# Designing a minibinder for bacterial N-acetylglutamate synthase

Target sequence: MANENNIDYDGKSFIPKLNSANGEVSEQTVFHYHQKDTVIWAEYAGGDILKGFLIGTVDEAGMLDFTYQHLNIKKEIKIGKCHSIPVVLKANCIELHEQWQWLNGDHSKGTSILIEI

Starting binder: MIEEKFERVEELGKELSEELGYDIDIELGYRPSPPPKYVLTLIPEEAASMKEDGKYPKGAFLVREIPEEEFDEKVEEVAEEAAREVVDYLKSQ

Folding the sequences together gives this model.
């Protein structure tokens, strides 16, 4: 399938620019994205995150739907789901505008914006 | 031209900052996903001091979307309303 008009996430890295207070990622957390066809995955770490992983799909519009899990500095395993919308900025830099929800613990929701580095 | 839209939004941010007395950065983005939209993100410089562990409190920044076809008509109104809302939040802290 031709994917030339969609964003290719393979090899892109992102940092959080903004995050809800109930989230755990911060500007010290770096995400390294990979993509093959409609499958995306990433590794992340930094700040309060010892190690994290996510896996999911990308649709024809470049929107991501994934689950994530990480070990935080309190040694807790945190699990969630996320819908991520690409927003193209000046010079074709990409932000990911994310709506997420914890799947363990209090099941609270939040938002974040990641920016491509 | 999209470069002209970026410049217009940057100038709006400067104008609203002068009017309201806060340093508000208005960032324009483009969401091509159907339906396509322009995205305004308003981040006051004063909000940076309110971060805890690199996270902003709710209300310290705002995101607003404008349907692509309505951008020229609505961008000034949407930006002004959002800038006043975030300033009201900052004043309440």
């Amino acid at each position: 399938m031709a994917n030339e008009n969609n964003i290719d996430y393979d090899g892109k890295s992102f940092i959080p620019k903004l995050n809800s207070a109930n989230g755990e990622v911060s500007e010290q957390t770096v995400f390294h994205y990979h993509q093959k066809d409609t499958v995306i995955w990433a590794e992340y770490a930094g700040g309060d995150i010892l190690k994290g992983f996510l896996i999911g799909t990308v649709d024809e519009a470049g929107m991501l739907d994934f689950t994530y899990q990480h070990l935080n500095i309190k040694k807790e395993i945190k699990i969630g789901k996320c819908h991520s919308i690409p927003v193209v900025l000046k010079a074709n830099c990409i932000e990911l505008h994310e709506q997420w929800q914890w799947l363990n613990g209090d099941h609270s929701k939040g938002t974040s914006i990641l920016i491509e580095i | 031209m999209i470069e002209e839209k970026f410049e217009r939004v940057e100038e709006l941010g400067k104008e609203l900052s002068e009017e309201l007395g806060y340093d508000i950065d208005i960032e324009l983005g483009y969401r091509p996903s159907p339906p396509p939209k322009y995205v305004l993100t308003l981040i006051p410089e004063e909000a940076a001091s309110m971060k805890e562990d690199g996270k902003y409190p709710k209300g310290a920044f705002l995101v607003r979307e404008i349907p692509e076809e309505e951008f020229d008509e609505k961008v000034e109104e949407v930006a002004e309303e959002a800038a006043r809302e975030v300033v009201d939040y900052l004043k309440s802290q």

The site on the target, N-acetylglutamate synthase, centres on a largely hydrophobic strand from Ile85 to Lys90. Other contact points are Met63 with the acidic Asp59 and Glu60, and the stretch from Lys17 to Glu27. All structures and binding outcomes here are computed, not measured.

Each step mutates the current lead, the best design so far, which is initially the 93-residue starting binder.

## Around target Lys17 and Leu18

Problem 1: What does Glu27Asp + Tyr56Gln do in the binder's first strand and a loop?

Solution: Predicted binding is essentially unchanged, and the starting binder stays. The shorter Asp27 keeps the salt bridge to target Lys17 but no longer reaches Leu89. Gln56 only grazes target Leu18, where tyrosine packs, and binder Ser33 loses target Met63. These losses appear tolerable.

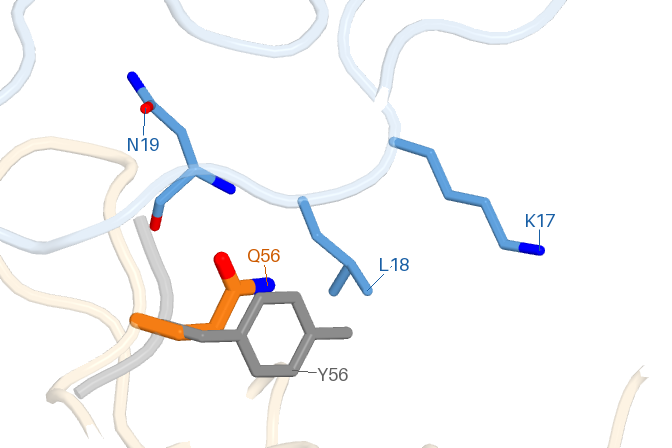
Tyr56Gln near target Lys17, Leu18 and Asn19, with the old side chain gray, the new one orange and target residues blue. Only one of the repeated predictions is pictured each time, with dashes for its possible hydrogen bonds; the discussion ignores those that don't recur across predictions.

Problem 2: How does Glu27Leu + Val63Ile, in the first and third strands, fare?

Solution: It is predicted to destabilize the complex greatly, and the binder cannot be placed reliably. Binder Val63 hardly meets the target, so the likelier cause is that leucine cannot replace glutamate's charge pairing with target Lys17.

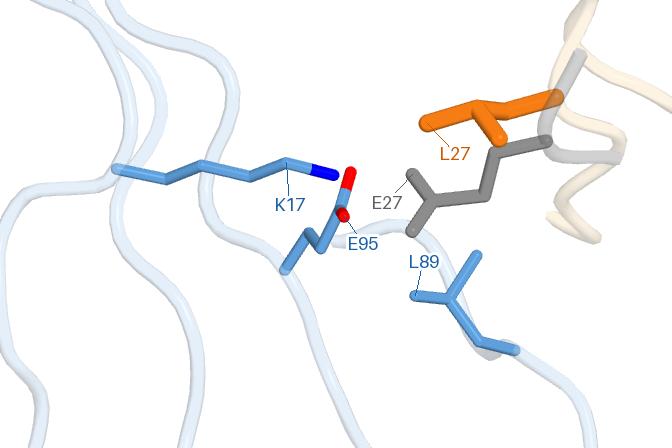
Glu27Leu beside target Lys17, Leu89 and Glu95.

Problem 3: What about Glu27Trp + Val39Ile, in the first and second strands?

Solution: Predicted binding is sharply reduced, with no dependable binding geometry. Tryptophan removes the charge facing target Lys17, while isoleucine adds bulk where valine rests on target Val87. Either could be responsible.

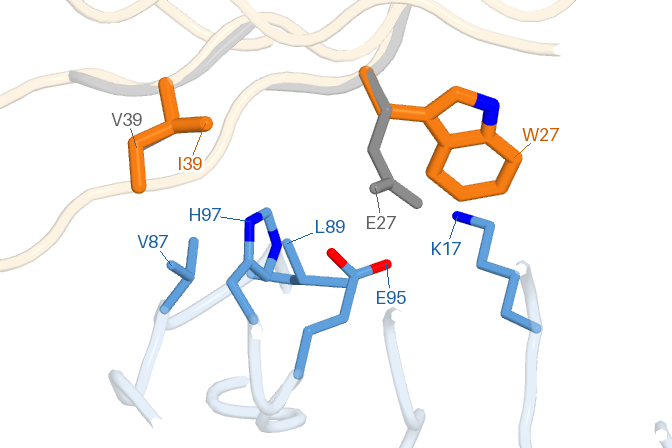
Glu27Trp + Val39Ile laid onto the earlier pose, by target Lys17, Val87 and Leu89.

## Around target Met63 and Ile85

Problem 4: What follows from the loop mutations Ser33Gly + Asp53Asn?

Solution: Predicted binding is improved, and this becomes the current lead. Gly33 gives up serine's hydrogen bond to the target Ala61 backbone and its packing against Met63, which binder Arg31 now contacts. Position 53 only brushes target Ser26 either way. A more flexible loop or the removal of a negative charge may help.

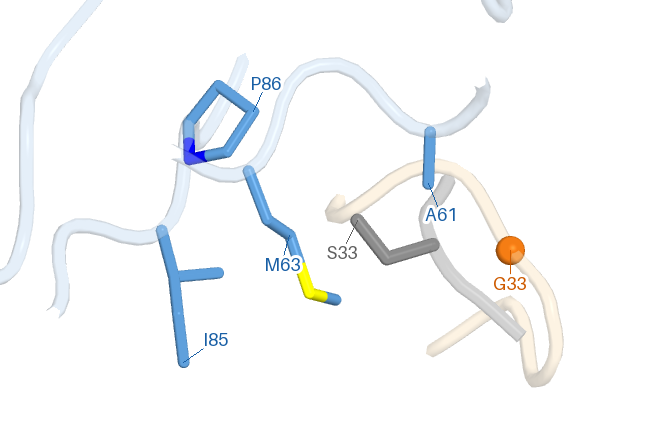
Ser33Gly with target Ala61, Met63 and Ile85.

Problem 5: How does Arg31His + Pro32Ile + Val39Thr affect two strands and the loop between them?

Solution: The trio is predicted to be harmful. His31 keeps target Met63 and Ile85 and adds Pro86, but Ile32 loses proline's contact with target Val88, and the more polar Thr39 shifts from target Val87 to His97. A new backbone hydrogen bond from binder Tyr56 to target Ala21 apparently cannot offset the lost hydrophobic packing.

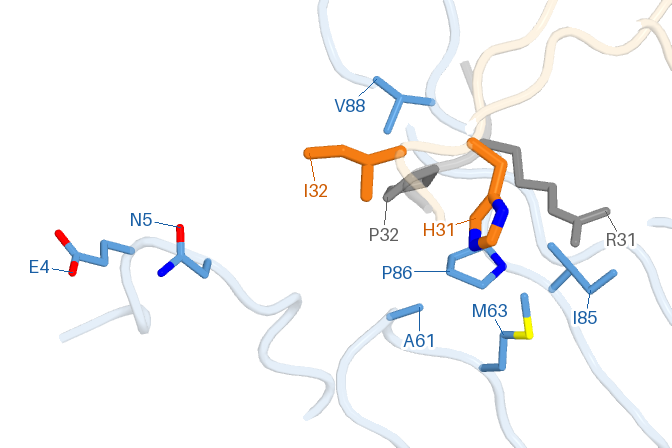
Arg31His + Pro32Ile near target Met63, Ile85, Pro86 and Val88.

Problem 6: What happens with Phe6Leu + Arg31Tyr + Gly33Asn, spanning helix, strand and loop?

Solution: Predicted binding is greatly reduced, and the binder's placement is uncertain. The mutations alter two packing sites, Phe6 against target Leu89 and Lys90 and Arg31 against target Met63 and Ile85, and may stiffen the loop. Their effects cannot be separated.

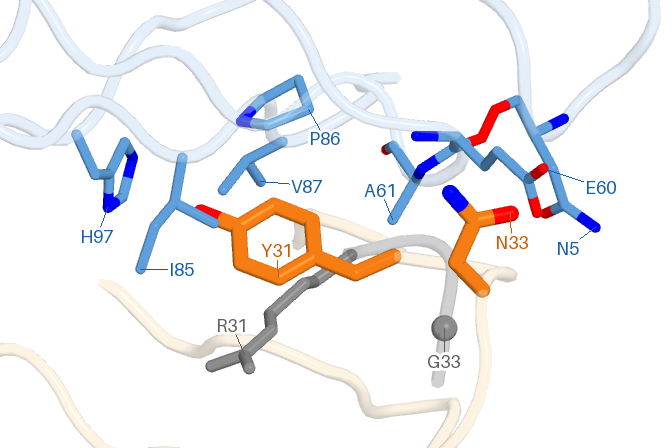
Arg31Tyr + Gly33Asn laid onto the earlier pose, near target Glu60, Ala61 and Ile85.

Problem 7: What does Arg31Val + Pro34Arg + Lys37Arg do in and around that loop?

Solution: It is predicted to stabilize the complex greatly and becomes the current lead. Where proline only skims target Ala61, Arg34 forms salt bridges with target Asp59 and Glu60 and lies against Met63. Val31, a good strand former, keeps target Ile85 while releasing Met63, and Arg37 gains only a faint touch of Ile85. Arg34 plausibly contributes most, since its charged tip and long stem suit acids beside a methionine, but it is not tested alone.

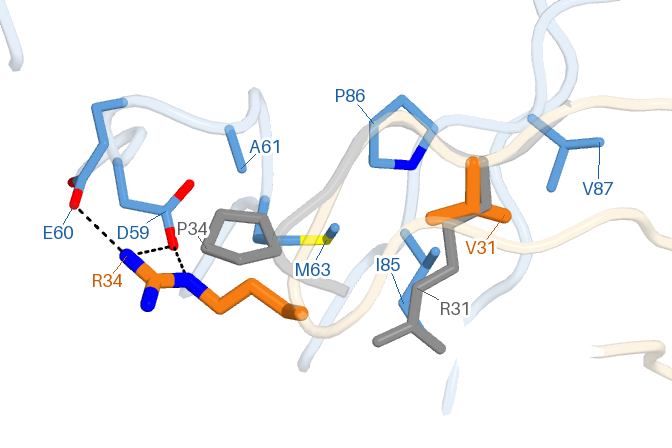
Arg31Val + Pro34Arg with target Asp59, Glu60, Met63 and Ile85.

## Along the target strand from Ile85 to Lys90

Problem 8: What comes of Leu28Ile + Gly29Leu + Gly54Glu, in the first strand and a loop?

Solution: The set is predicted to be very harmful, leaving no trustworthy pose. In the current lead, Leu28 and Gly29 lightly touch target Val88 and Leu89, and Gly54 shares a backbone hydrogen bond with target Asn19. Either glycine site may lack room for the new side chain.

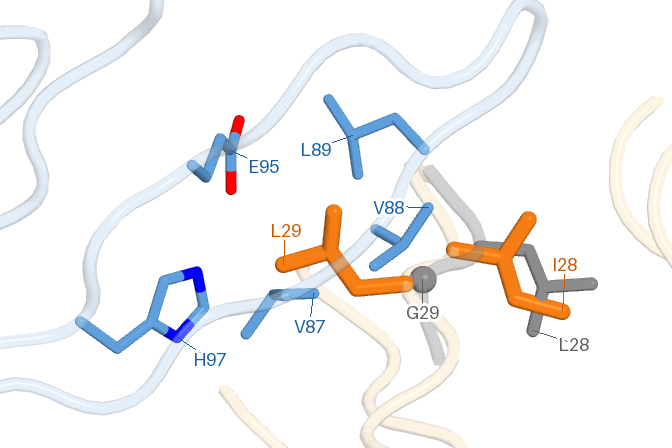
Leu28Ile + Gly29Leu laid onto the earlier pose, beside target Val87, Val88 and Leu89.

Problem 9: How does Lys5Phe + Phe6Arg in the first helix perform?

Solution: Predicted binding is reduced. Position 5 makes no lasting contact either way. Arg6 trades the ring's packing against target Leu89 and Lys90 for a hydrogen bond to the Leu89 backbone, seemingly a poor exchange, even though binder Lys55 gains target Glu24.

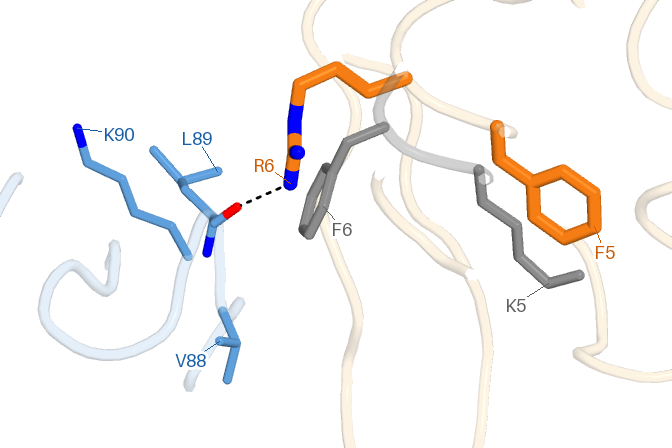
Lys5Phe + Phe6Arg with target Val88, Leu89 and Lys90.

Problem 10: What is the effect of the strand mutations Tyr30Leu + Val39Asn?

Solution: They are predicted to destabilize the complex. Leu30 preserves the backbone hydrogen bond to target Val88, but polar Asn39 scarcely reaches Val87. Binder Arg34 loses target Asp59 and Met63, while binder Pro32 gains target Pro86. As in step 5, a polar residue seems a poor partner for Val87.

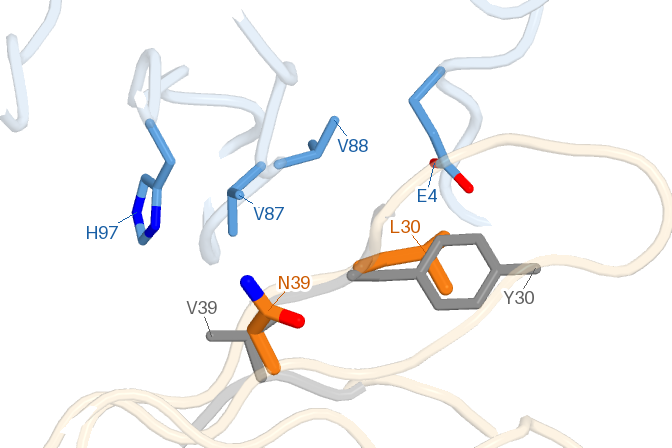
Tyr30Leu + Val39Asn near target Val87, Val88 and His97.

Problem 11: And Phe6Arg + Ile43Val, in the first helix and second strand?

Solution: This pair is predicted to be harmful. Arg6 retains target Lys90 but loses Leu89. The smaller Val43 gives up light contact with target Lys17 and Leu18, and binder Lys55 no longer packs against target Ala21. Thinner hydrophobic contact may explain the result.

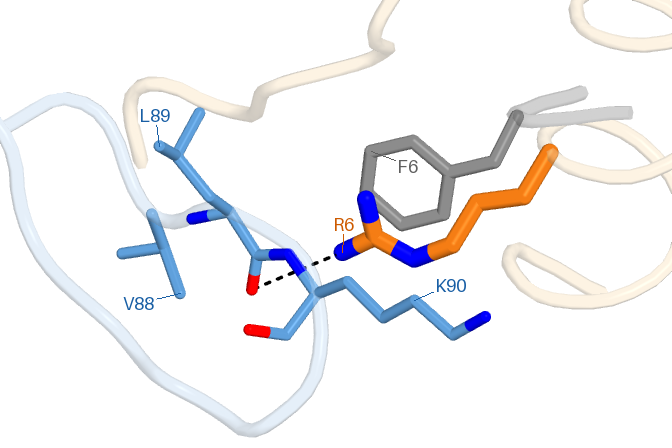
Phe6Arg beside target Val88, Leu89 and Lys90.

Problem 12: Where does Asp23Asn + Val31Arg, in a loop and the first strand, lead?

Solution: Predicted binding is much reduced. Position 23 stays off the target, and Arg31 rests on target Ile85 as valine does, so the contacts offer no explanation. Arg31 occurs in earlier leads, and might be less compatible with nearby binder Arg34.

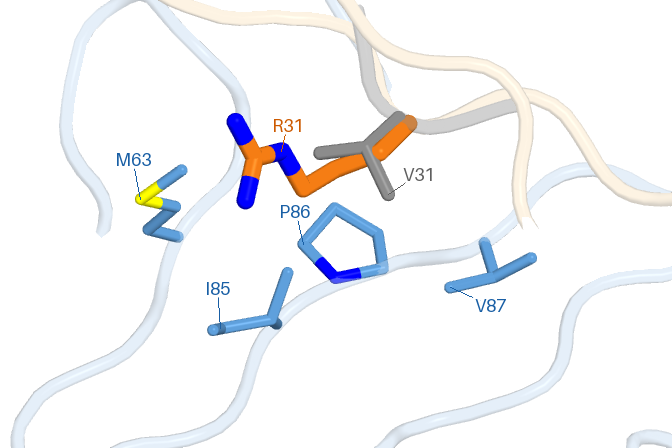
Val31Arg with target Met63, Ile85 and Val87.

## The binder's loops and the interface rim

Problem 13: What does Val31Ile + Gly54Phe do by enlarging a strand residue and a loop residue?

Solution: It is predicted to destabilize the complex. Ile31 adds target Val87 to Ile85, and Phe54 packs against target Pro16, Lys17, Leu18, Ser26 and Glu27. However, the backbone hydrogen bond to target Asn19 disappears, as does the salt bridge from binder Lys51 to target Glu27. The extra packing apparently does not repay those polar losses.

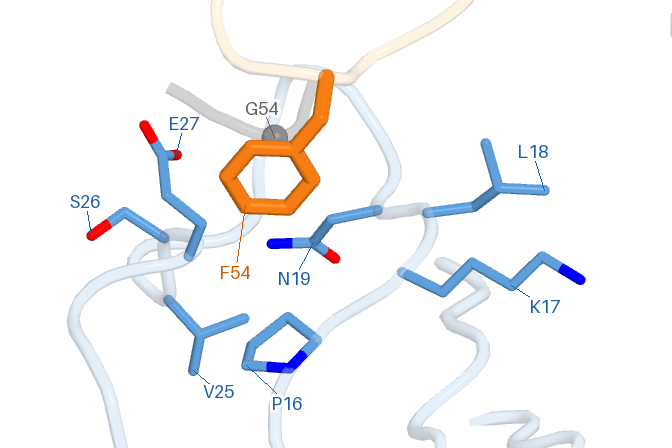
Gly54Phe among target Lys17, Leu18, Asn19 and Glu27.

Problem 14: How does Phe6Arg + Met50Glu + Asn53Asp, in two helices and a loop, turn out?

Solution: It is predicted to be very harmful. Here Arg6 keeps both target Leu89 and Lys90, position 50 stays out of contact, and Asp53 loses only a light touch on target Val25 to Glu27. Contacts explain little, though the two added acids might repel target Glu27.

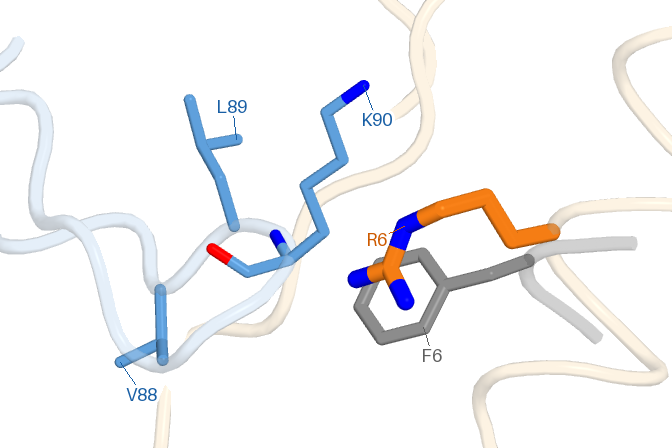
Phe6Arg near target Val88, Leu89 and Lys90.

Problem 15: What if Gly33Ser + Asn53Asp restores two starting loop residues?

Solution: Predicted binding is reduced. Ser33, like glycine, only skims target Ala61 and Met63, and Asp53 again loses its faint contacts. This agrees with step 4 without revealing which position matters.

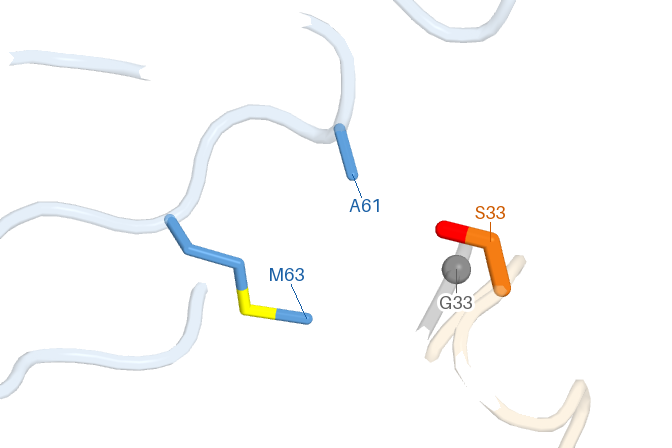
Gly33Ser beside target Ala61 and Met63.

Problem 16: What results from Ile43Thr + Phe61Tyr + Glu77Lys, in a strand, a loop and the third helix?

Solution: The trio is predicted to be harmless but no better, so the current lead stays. Tyr61 packs against target Leu18 as phenylalanine does, Thr43 remains marginal, and position 77 makes no steady contact. Binder Lys55 gains target Gly23 and Glu24 without evident benefit.

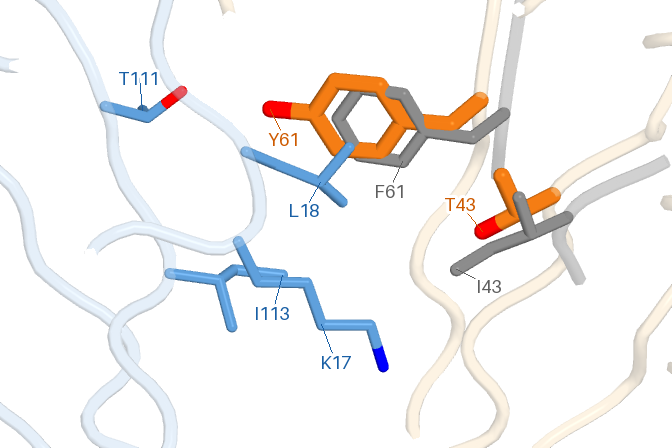
Ile43Thr + Phe61Tyr near target Lys17, Leu18 and Ile113.

## The whole interface

The best design comes from step 7 and carries Arg31Val + Ser33Gly + Pro34Arg + Lys37Arg + Asp53Asn. Its predicted binding is greatly improved over the start, and its interface is modelled with confidence.

Final binder: MIEEKFERVEELGKELSEELGYDIDIELGYVPGRPPRYVLTLIPEEAASMKENGKYPKGAFLVREIPEEEFDEKVEEVAEEAAREVVDYLKSQ

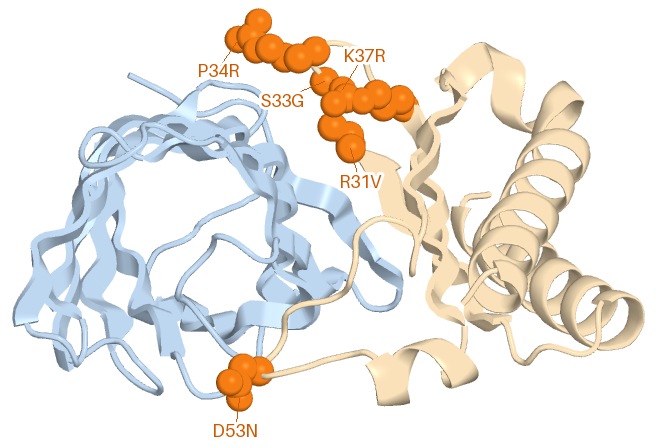
The final complex, with the target pale blue, the binder pale orange and side chains that differ from the start as orange spheres.

The predictions favor a binder whose backbone at position 30 pairs with target Val88, flanked by hydrophobic side chains: Phe6 on target Leu89 and Lys90, and compact Val31 and Val39 on target Ile85 and Val87. They also favor complementary charges, with an acid at binder position 27 for target Lys17, Arg34 for target Asp59 and Glu60, and Lys51 for target Glu27. In the loops, they prefer Gly33 together with Asn53, and Gly54 bonded to target Asn19. Binder Tyr56 and Phe61 cover target Leu18 but tolerate some change.

Because the mutations come in groups, what to avoid is an inference. The predictions disfavor designs with a hydrophobic residue at binder position 27, a polar one at 39, arginine at 6, arginine at 31 alongside Arg34, or large side chains replacing Gly29 and Gly54.